Student: How does a binder grip a surface that offers mostly small or nonpolar side chains and exposed backbone? That is the problem at this site on ferredoxin, from Bacteria candidate phyla, and the candidate is a minibinder of 92 residues.

The target sequence is MKIRIDRKECIGAGTCVVLAPNTFELDDELIAVLRSPERGKGKSGKGKDTDTDIIAAAKSCPVLAIILEANTGKQIYP

The starting binder is SQRNRRRARALIKLMNRKIPWIPKLRRMIKDLEESGALSKKDKKKLRENKIKLRKSKRAYSVQLNFFLQLVGDDKEFLKDADFFKKVYKEIQ

Structure prediction before any mutation:
Amino acid sequence: MKIRIDRKECIGAGTCVVLAPNTFELDDELIAVLRSPERGKGKSGKGKDTDTDIIAAAKSCPVLAIILEANTGKQIYP
Amino acid sequence: SQRNRRRARALIKLMNRKIPWIPKLRRMIKDLEESGALSKKDKKKLRENKIKLRKSKRAYSVQLNFFLQLVGDDKEFLKDADFFKKVYKEIQ
């Protein structure tokens, strides 16, 4: 599953970080970004969020800024 | 539940990070509006900061509503709930 974040639409609510803390973080401008594996040190758990957690995170976004795609390229959400 | 309490504490951190941004954005907007000579670049910055302020206030409202849903009447978070509700009224 592939994840894209529309920075222009994101309002920085951070509900995605709450629901999928190993996938999302807020950057210095308080906008949602994907966690980098190289930048994961000193942060919450080494685990990976499930697809269910990531889908819930995307659904929690009040402006639908998180786009989920199957590896085939088909859009899953929204 | 323990999961809800962990998420509630995460939301407290998010709201605390957002709170100082709102007065900062208001000061930046005020300073630009009171400037005597606004360039094209300054007018663009003014519009962008107004958009950021509106988005920040909406983001805080979303954070607060989710926090209140998670904590309900949990006594651990009563003071936090009262504080963040007061902040919400102040940032209107």

Tutor: Nonpolar groups can bury one another, and backbone can take hydrogen bonds. The binder's first helix lays Arg7, Leu11 and Leu14 against the target's Gly14, Val18 and Leu19. Its second brings Lys55, Arg58, Ala59, Val62, Gln63 and Phe66 mainly to the target's Ile11, Ala13, Thr15, Val18 and Pro62. All structures and binding changes here are computed, not observed. Every replacement is in the binder, and each trial is compared with the best design so far, called the reference.

Student: The first trial changes alanine 59 to tyrosine. The alanine rests on the target's Ile11 and Ala13. What happens?

Tutor: The design underperforms badly in silico, and no reliable bound arrangement emerges. A methyl group probably fits where a phenol ring cannot. The starting design remains the reference.

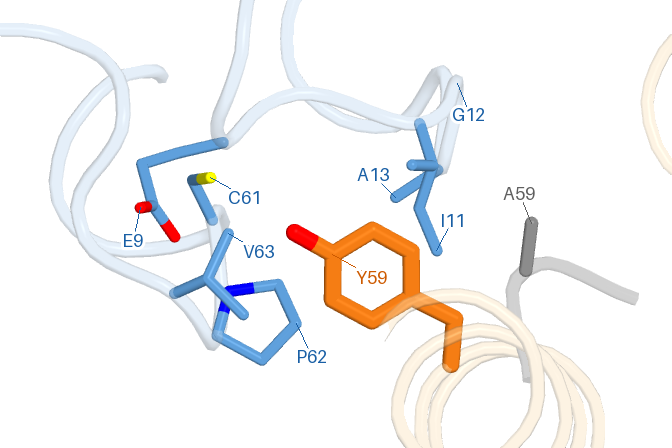
Alanine 59 to tyrosine near target Ile11, Ala13 and Pro62, with the old side chain gray, the new one orange and target residues blue. In every panel, a dashed line is a polar contact in that particular model; the discussion ignores those that don't recur across predictions.

Student: And alanine 59 to phenylalanine, at that same contact with the target's Ile11 and Ala13?

Tutor: It is a far poorer predicted binder, again with no dependable placement. Removing the hydroxyl rescues nothing, which points to the bulk of the ring.

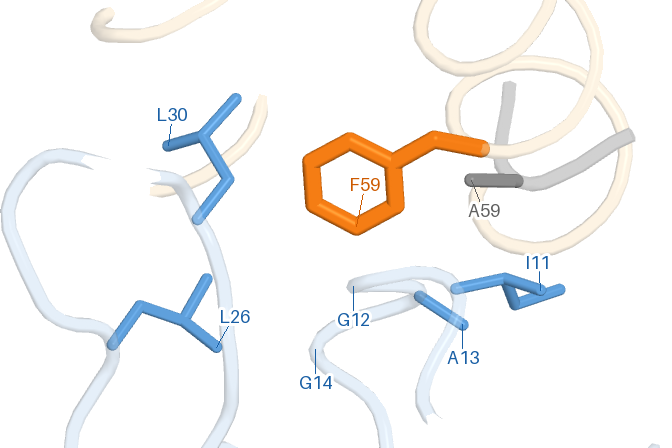
Alanine 59 to phenylalanine, with target Ile11, Gly12 and Ala13.

Student: What about proline 20 to lysine together with valine 71 to isoleucine? Neither original residue keeps a steady contact with the target.

Tutor: The pair outperforms the reference in silico, and both replacements are carried forward. The new residues make no lasting target contact either, so contacts don't explain the gain. Losing a proline might steady the first helix, but neither replacement is tried alone.

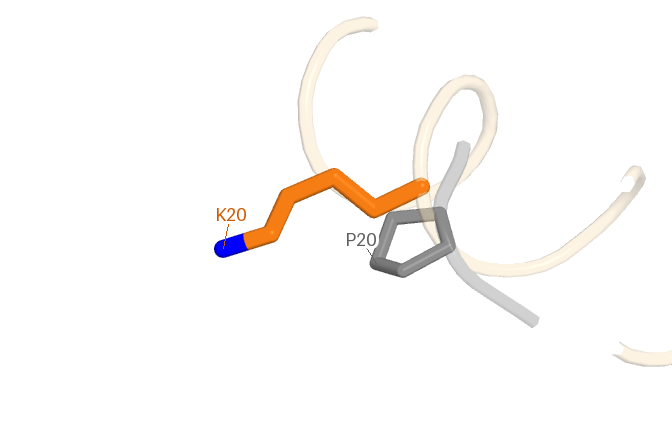
Proline 20 to lysine, with no target residue close enough to be drawn.

Student: Next is lysine 55 to phenylalanine. The lysine hydrogen-bonds to the backbone of target Lys8 and lies against Ile11.

Tutor: The modelled interaction gets weaker. Phenylalanine still meets the target's Ile11, but the hydrogen bond is gone. Lysine seems to do two jobs, packing with its carbon chain and bonding with its tip, and the ring manages only one.

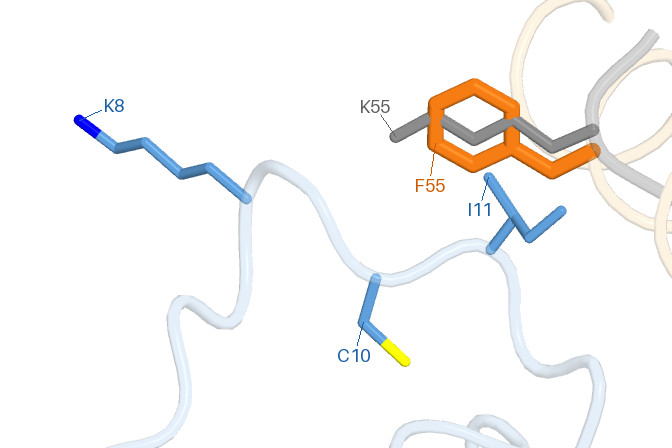
Lysine 55 to phenylalanine, with target Lys8, Cys10 and Ile11.

Student: Suppose we change arginine 58 to histidine and alanine 59 to aspartate. Both touch target Ile11, while the arginine also bonds to the backbone of Pro62 and the alanine meets Ala13.

Tutor: That is predicted to destabilize the complex severely, leaving the binder without a credible position. Aspartate would bring charge into a snug nonpolar contact, and histidine lacks arginine's reach. Either or both could be responsible.

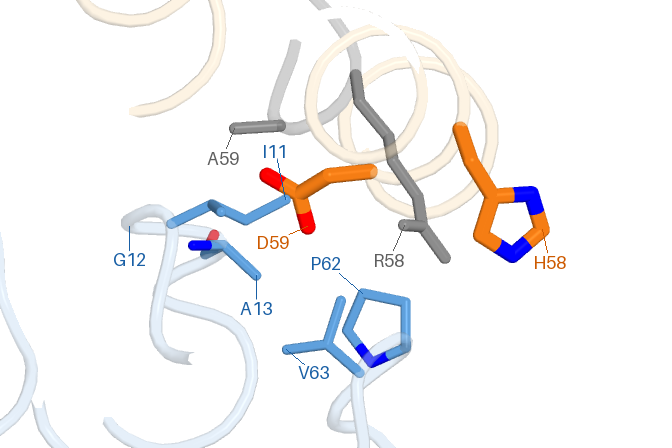
Arginine 58 to histidine and alanine 59 to aspartate, with target Ile11, Ala13 and Pro62.

Student: How about leucine 14 to glutamine with phenylalanine 66 to asparagine? The leucine sits on the target's Gly14, and the phenylalanine now covers its Thr15, Val18 and Leu19.

Tutor: The result is a much poorer predicted binder whose placement is uncertain. Two hydrophobic groups become amides, which are costly to bury without hydrogen-bond partners. That is a plausible cause, though the trial cannot divide the loss between them.

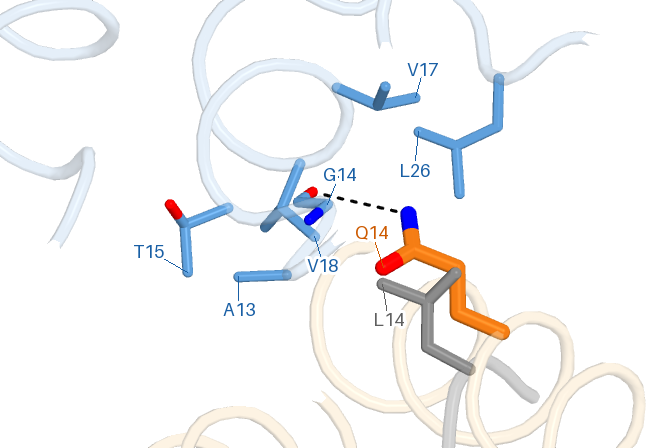
Leucine 14 to glutamine, with target Gly14, Val17, Val18 and Leu26.

Student: What does leucine 14 to phenylalanine do on its own, starting from that contact with target Gly14?

Tutor: It underperforms in silico. The ring keeps the target's Gly14 and adds Val17, Val18 and Leu26, while binder Arg17 picks up target Leu30. Touching more is evidently not the same as fitting better, and the broad ring may shift how the helix sits.

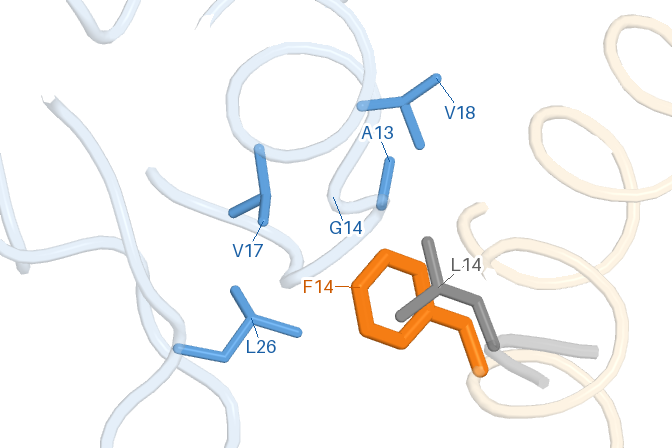
Leucine 14 to phenylalanine, with target Gly14, Val17, Val18 and Leu26.

Student: Then take phenylalanine 66 to leucine, where the ring spans the target's Thr15, Val18 and Leu19.

Tutor: Here the modelled interaction weakens. Leucine holds the target's Thr15 and Leu19 but loses Val18, and a new contact between binder Arg17 and target Leu30 does not make up for it. This patch probably needs the ring's breadth.

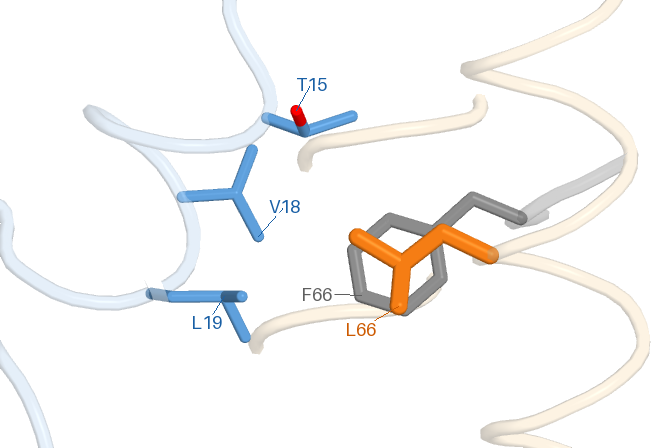
Phenylalanine 66 to leucine, with target Thr15, Val18 and Leu19.

Student: Binder Lys18 only grazes the target's Ile11, Gly12 and Leu30. What follows from lysine 18 to glutamate?

Tutor: The replacement is predicted to destabilize the complex. Glutamate keeps no steady target contact, although binder Arg17 again reaches target Leu30. The target has acidic residues near Leu30 in sequence, including Asp27 and Asp28, so a negative charge may be unwelcome, or the shorter chain may simply fall short.

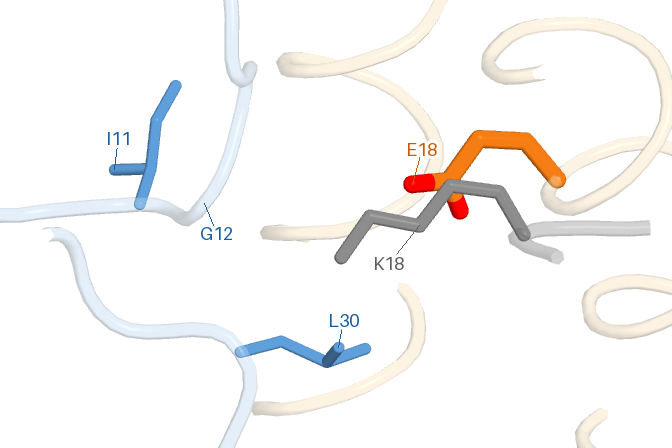
Lysine 18 to glutamate, with target Ile11, Gly12 and Leu30.

Student: Now consider alanine 59 to isoleucine plus valine 62 to tyrosine. The alanine contacts the target's Ile11 and Ala13, and the valine its Ala13 and Pro62.

Tutor: In silico this underperforms by a wide margin, with no trustworthy bound structure. Both side chains grow where the second helix lies close to the target's loops. Crowding is likely, but it cannot be assigned to just one.

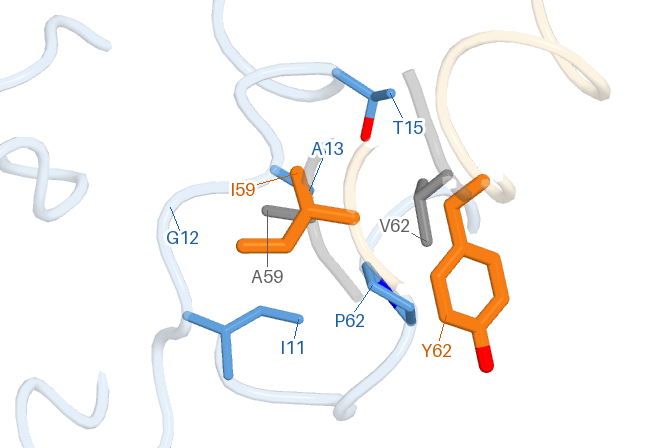
Alanine 59 to isoleucine and valine 62 to tyrosine, with target Ile11, Ala13 and Pro62.

Student: And arginine 6 to phenylalanine? That arginine, in the first helix, has no persistent partner on the target.

Tutor: The modelled interaction is essentially unchanged, and the reference stays. Phenylalanine finds no regular partner either, so the position appears to lie outside the working interface.

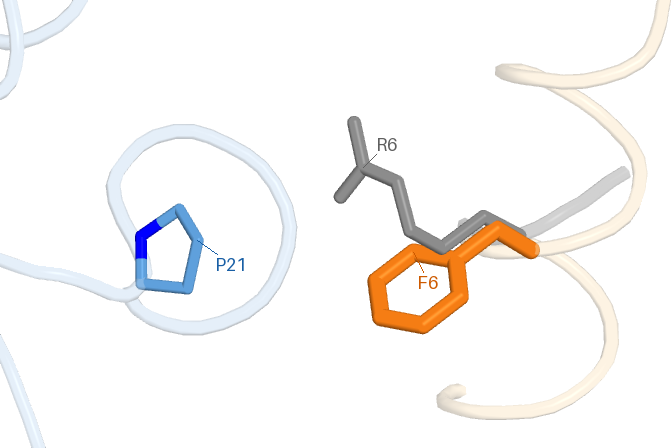
Arginine 6 to phenylalanine, with target Pro21.

Student: Binder Gln63 packs against target Ala13 and hydrogen-bonds to its backbone. How does glutamine 63 to arginine fare?

Tutor: It makes a poorer predicted binder. Yet arginine keeps both interactions and adds a bond to the backbone of target Gly12. Elsewhere, binder Arg7 forms a salt bridge with target Asp53, and binder Lys18 meets target Leu30. These contacts don't account for the loss; perhaps confining a long, charged side chain costs more than it returns.

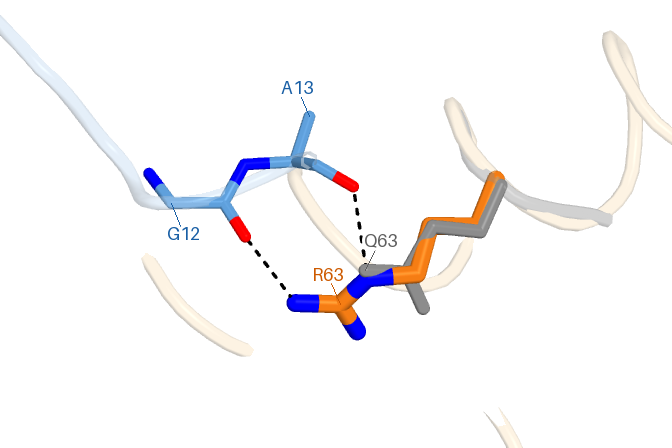
Glutamine 63 to arginine, with target Gly12 and Ala13.

Student: What of leucine 14 to tyrosine, again at the contact with target Gly14?

Tutor: Tyrosine underperforms the reference in silico. It leaves the target's Gly14 for Val17, Val18 and Leu26, and binder Lys18 and Trp21 both settle on target Leu30. With phenylalanine, that suggests an aromatic ring is an awkward shape here.

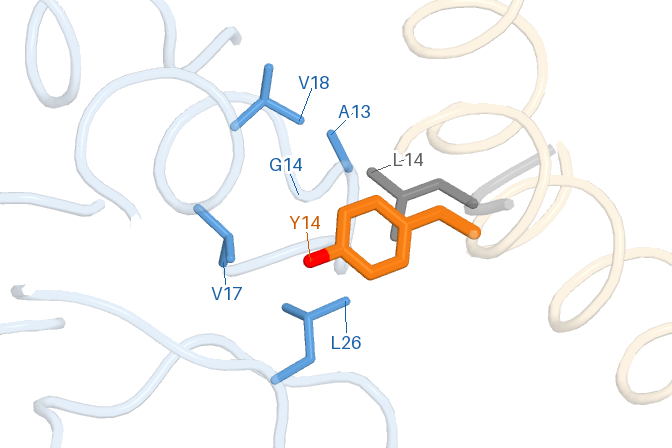
Leucine 14 to tyrosine, with target Gly14, Val17, Val18 and Leu26.

Student: Suppose lysine 18 to glutamate is combined with alanine 59 to phenylalanine. The lysine brushes the target's Ile11, Gly12 and Leu30, and the alanine sits on its Ile11 and Ala13.

Tutor: The modelled interaction gets far weaker, and no convincing complex appears. Each replacement is unfavorable alone, and the ring at 59 already causes a loss of this kind in the starting design, so it is probably the main cause.

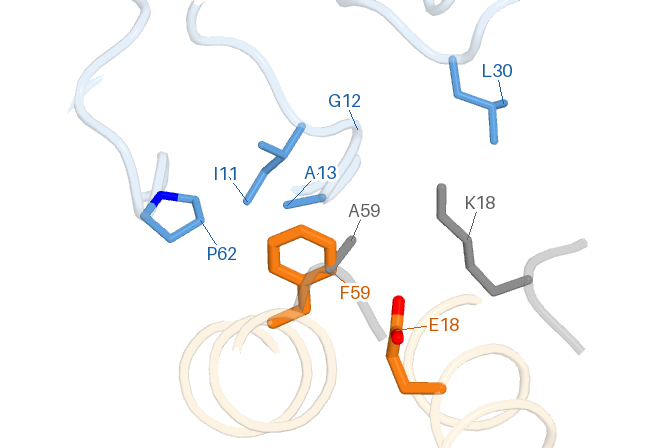
Lysine 18 to glutamate and alanine 59 to phenylalanine, with target Ile11, Ala13 and Leu30.

Student: What happens with valine 62 to leucine alone, where the valine meets the target's Ala13 and Pro62?

Tutor: This is predicted to destabilize the complex greatly, and the binder has no well-defined seat. Leucine adds just one carbon, but it branches farther from the backbone. The space seems closely matched to valine, which also fits the earlier trial containing tyrosine here.

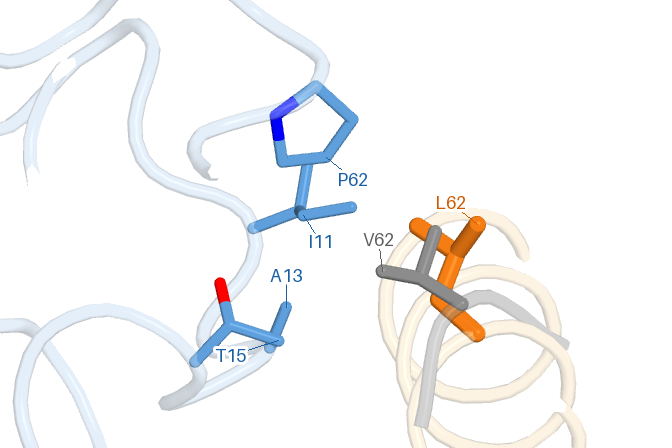
Valine 62 to leucine, with target Ala13, Thr15 and Pro62.

Student: In the first helix, binder Ala10 makes only glancing contact with target Val18. What about alanine 10 to leucine?

Tutor: The modelled interaction gets stronger, and this design becomes the reference. Leucine packs against the target's Val17 and Val18, while binder Lys18 and Trp21 gain contact with target Leu30. It likely fills a nonpolar gap that alanine leaves open.

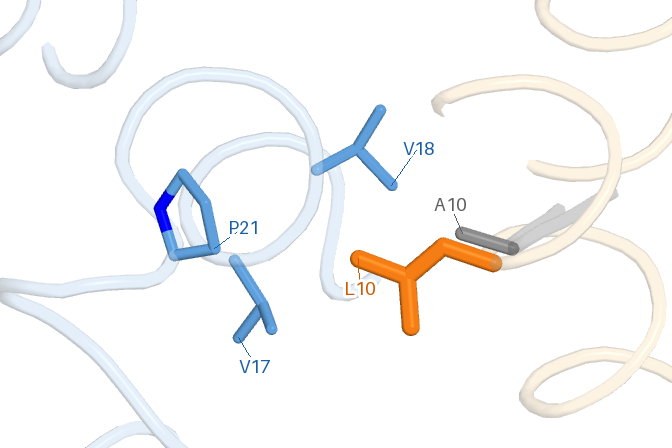
Alanine 10 to leucine, with target Val17, Val18 and Pro21.

Student: Binder Arg7 lies across the target's Val18 and Leu19. How does arginine 7 to histidine compare?

Tutor: It is a poorer predicted binder than the reference. Histidine retains target Val18 but loses Leu19, presumably because it is too short to cover both.

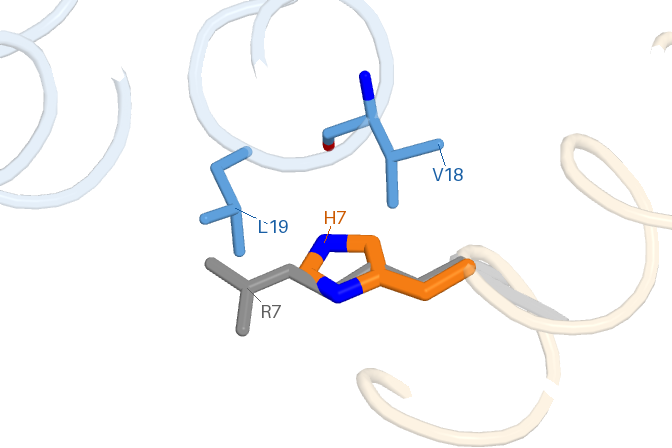
Arginine 7 to histidine, with target Val18 and Leu19.

Student: And arginine 7 to lysine, at the same contact with target Val18 and Leu19?

Tutor: Lysine also underperforms in silico and likewise touches only target Val18. Positive charge alone is therefore not enough. Arginine's length and flat guanidinium group probably supply the packing surface.

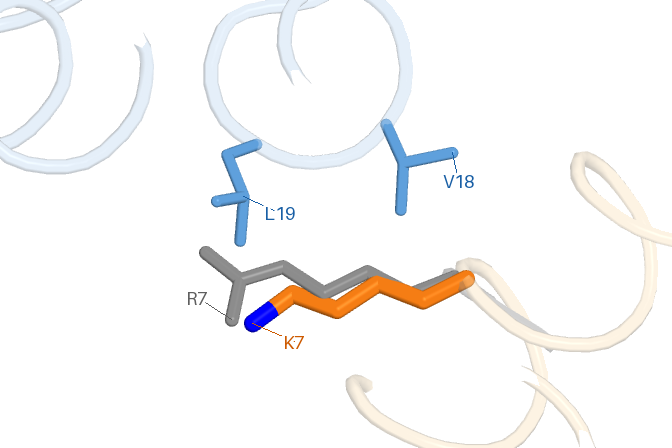
Arginine 7 to lysine, with target Val18 and Leu19.

Student: What about leucine 14 to isoleucine, with the leucine still on target Gly14?

Tutor: That is predicted to stabilize the complex, and the replacement is kept. Isoleucine trades the target's Gly14 for Val17 and Leu26. Both aromatic variants reach those residues too, so the advantage probably lies in doing so with a compact side chain. Unlike them, though, isoleucine is tried with binder Leu10 already present.

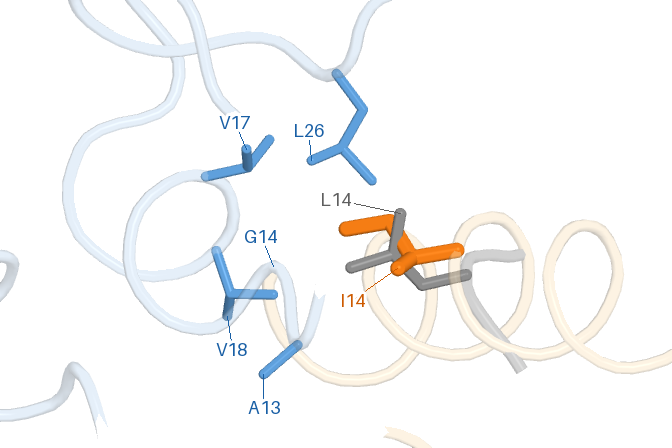
Leucine 14 to isoleucine, with target Gly14, Val17 and Leu26.

Student: Which design comes out best overall?

Tutor: The one from that trial, a far better predicted binder than the start, with a confidently modelled interface. It carries alanine 10 to leucine, leucine 14 to isoleucine, proline 20 to lysine and valine 71 to isoleucine.

Its sequence is SQRNRRRARLLIKIMNRKIKWIPKLRRMIKDLEESGALSKKDKKKLRENKIKLRKSKRAYSVQLNFFLQLIGDDKEFLKDADFFKKVYKEIQ

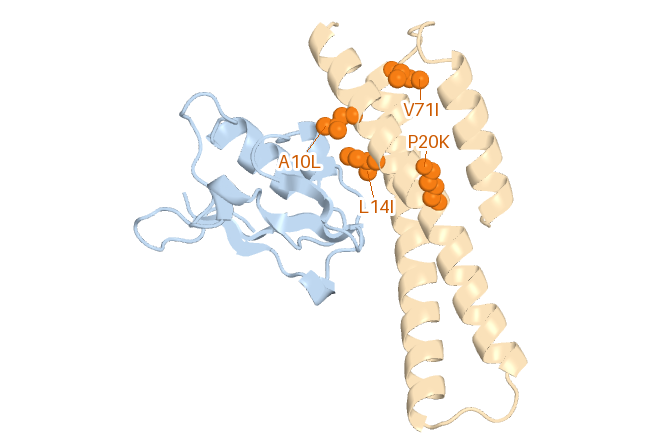
The whole final complex, with the target pale blue, the binder pale orange and side chains that differ from the start as orange spheres.

Student: So what does this target want from a binder?

Tutor: On the first helix, the predictions favor medium-sized aliphatic side chains, Leu10 and Ile14, alongside Leu11, against the target's Val17, Val18 and Leu26, with Arg7 stretching to target Leu19. Binder Arg17, Lys18 and Trp21 gather on target Leu30, and the first two bond to the backbone of target Asp27 and Ile11, respectively. Of those three, only Lys18 is tested.

On the second helix, they favor small Ala59 and Val62 against the target's loops, and broad Phe66 over its Thr15, Val18 and Leu19. Binder Lys55 bonds to the backbone of target Lys8, binder Gln63 to that of target Gly12 and Ala13, and binder Arg58 packs against target Ile11.

The predictions argue against extra bulk at binder positions 59 and 62, rings at 14 and 55, glutamate at 18, arginine at 63, and smaller side chains at 7 and 66. They favor filling the open nonpolar space while leaving the close fits intact.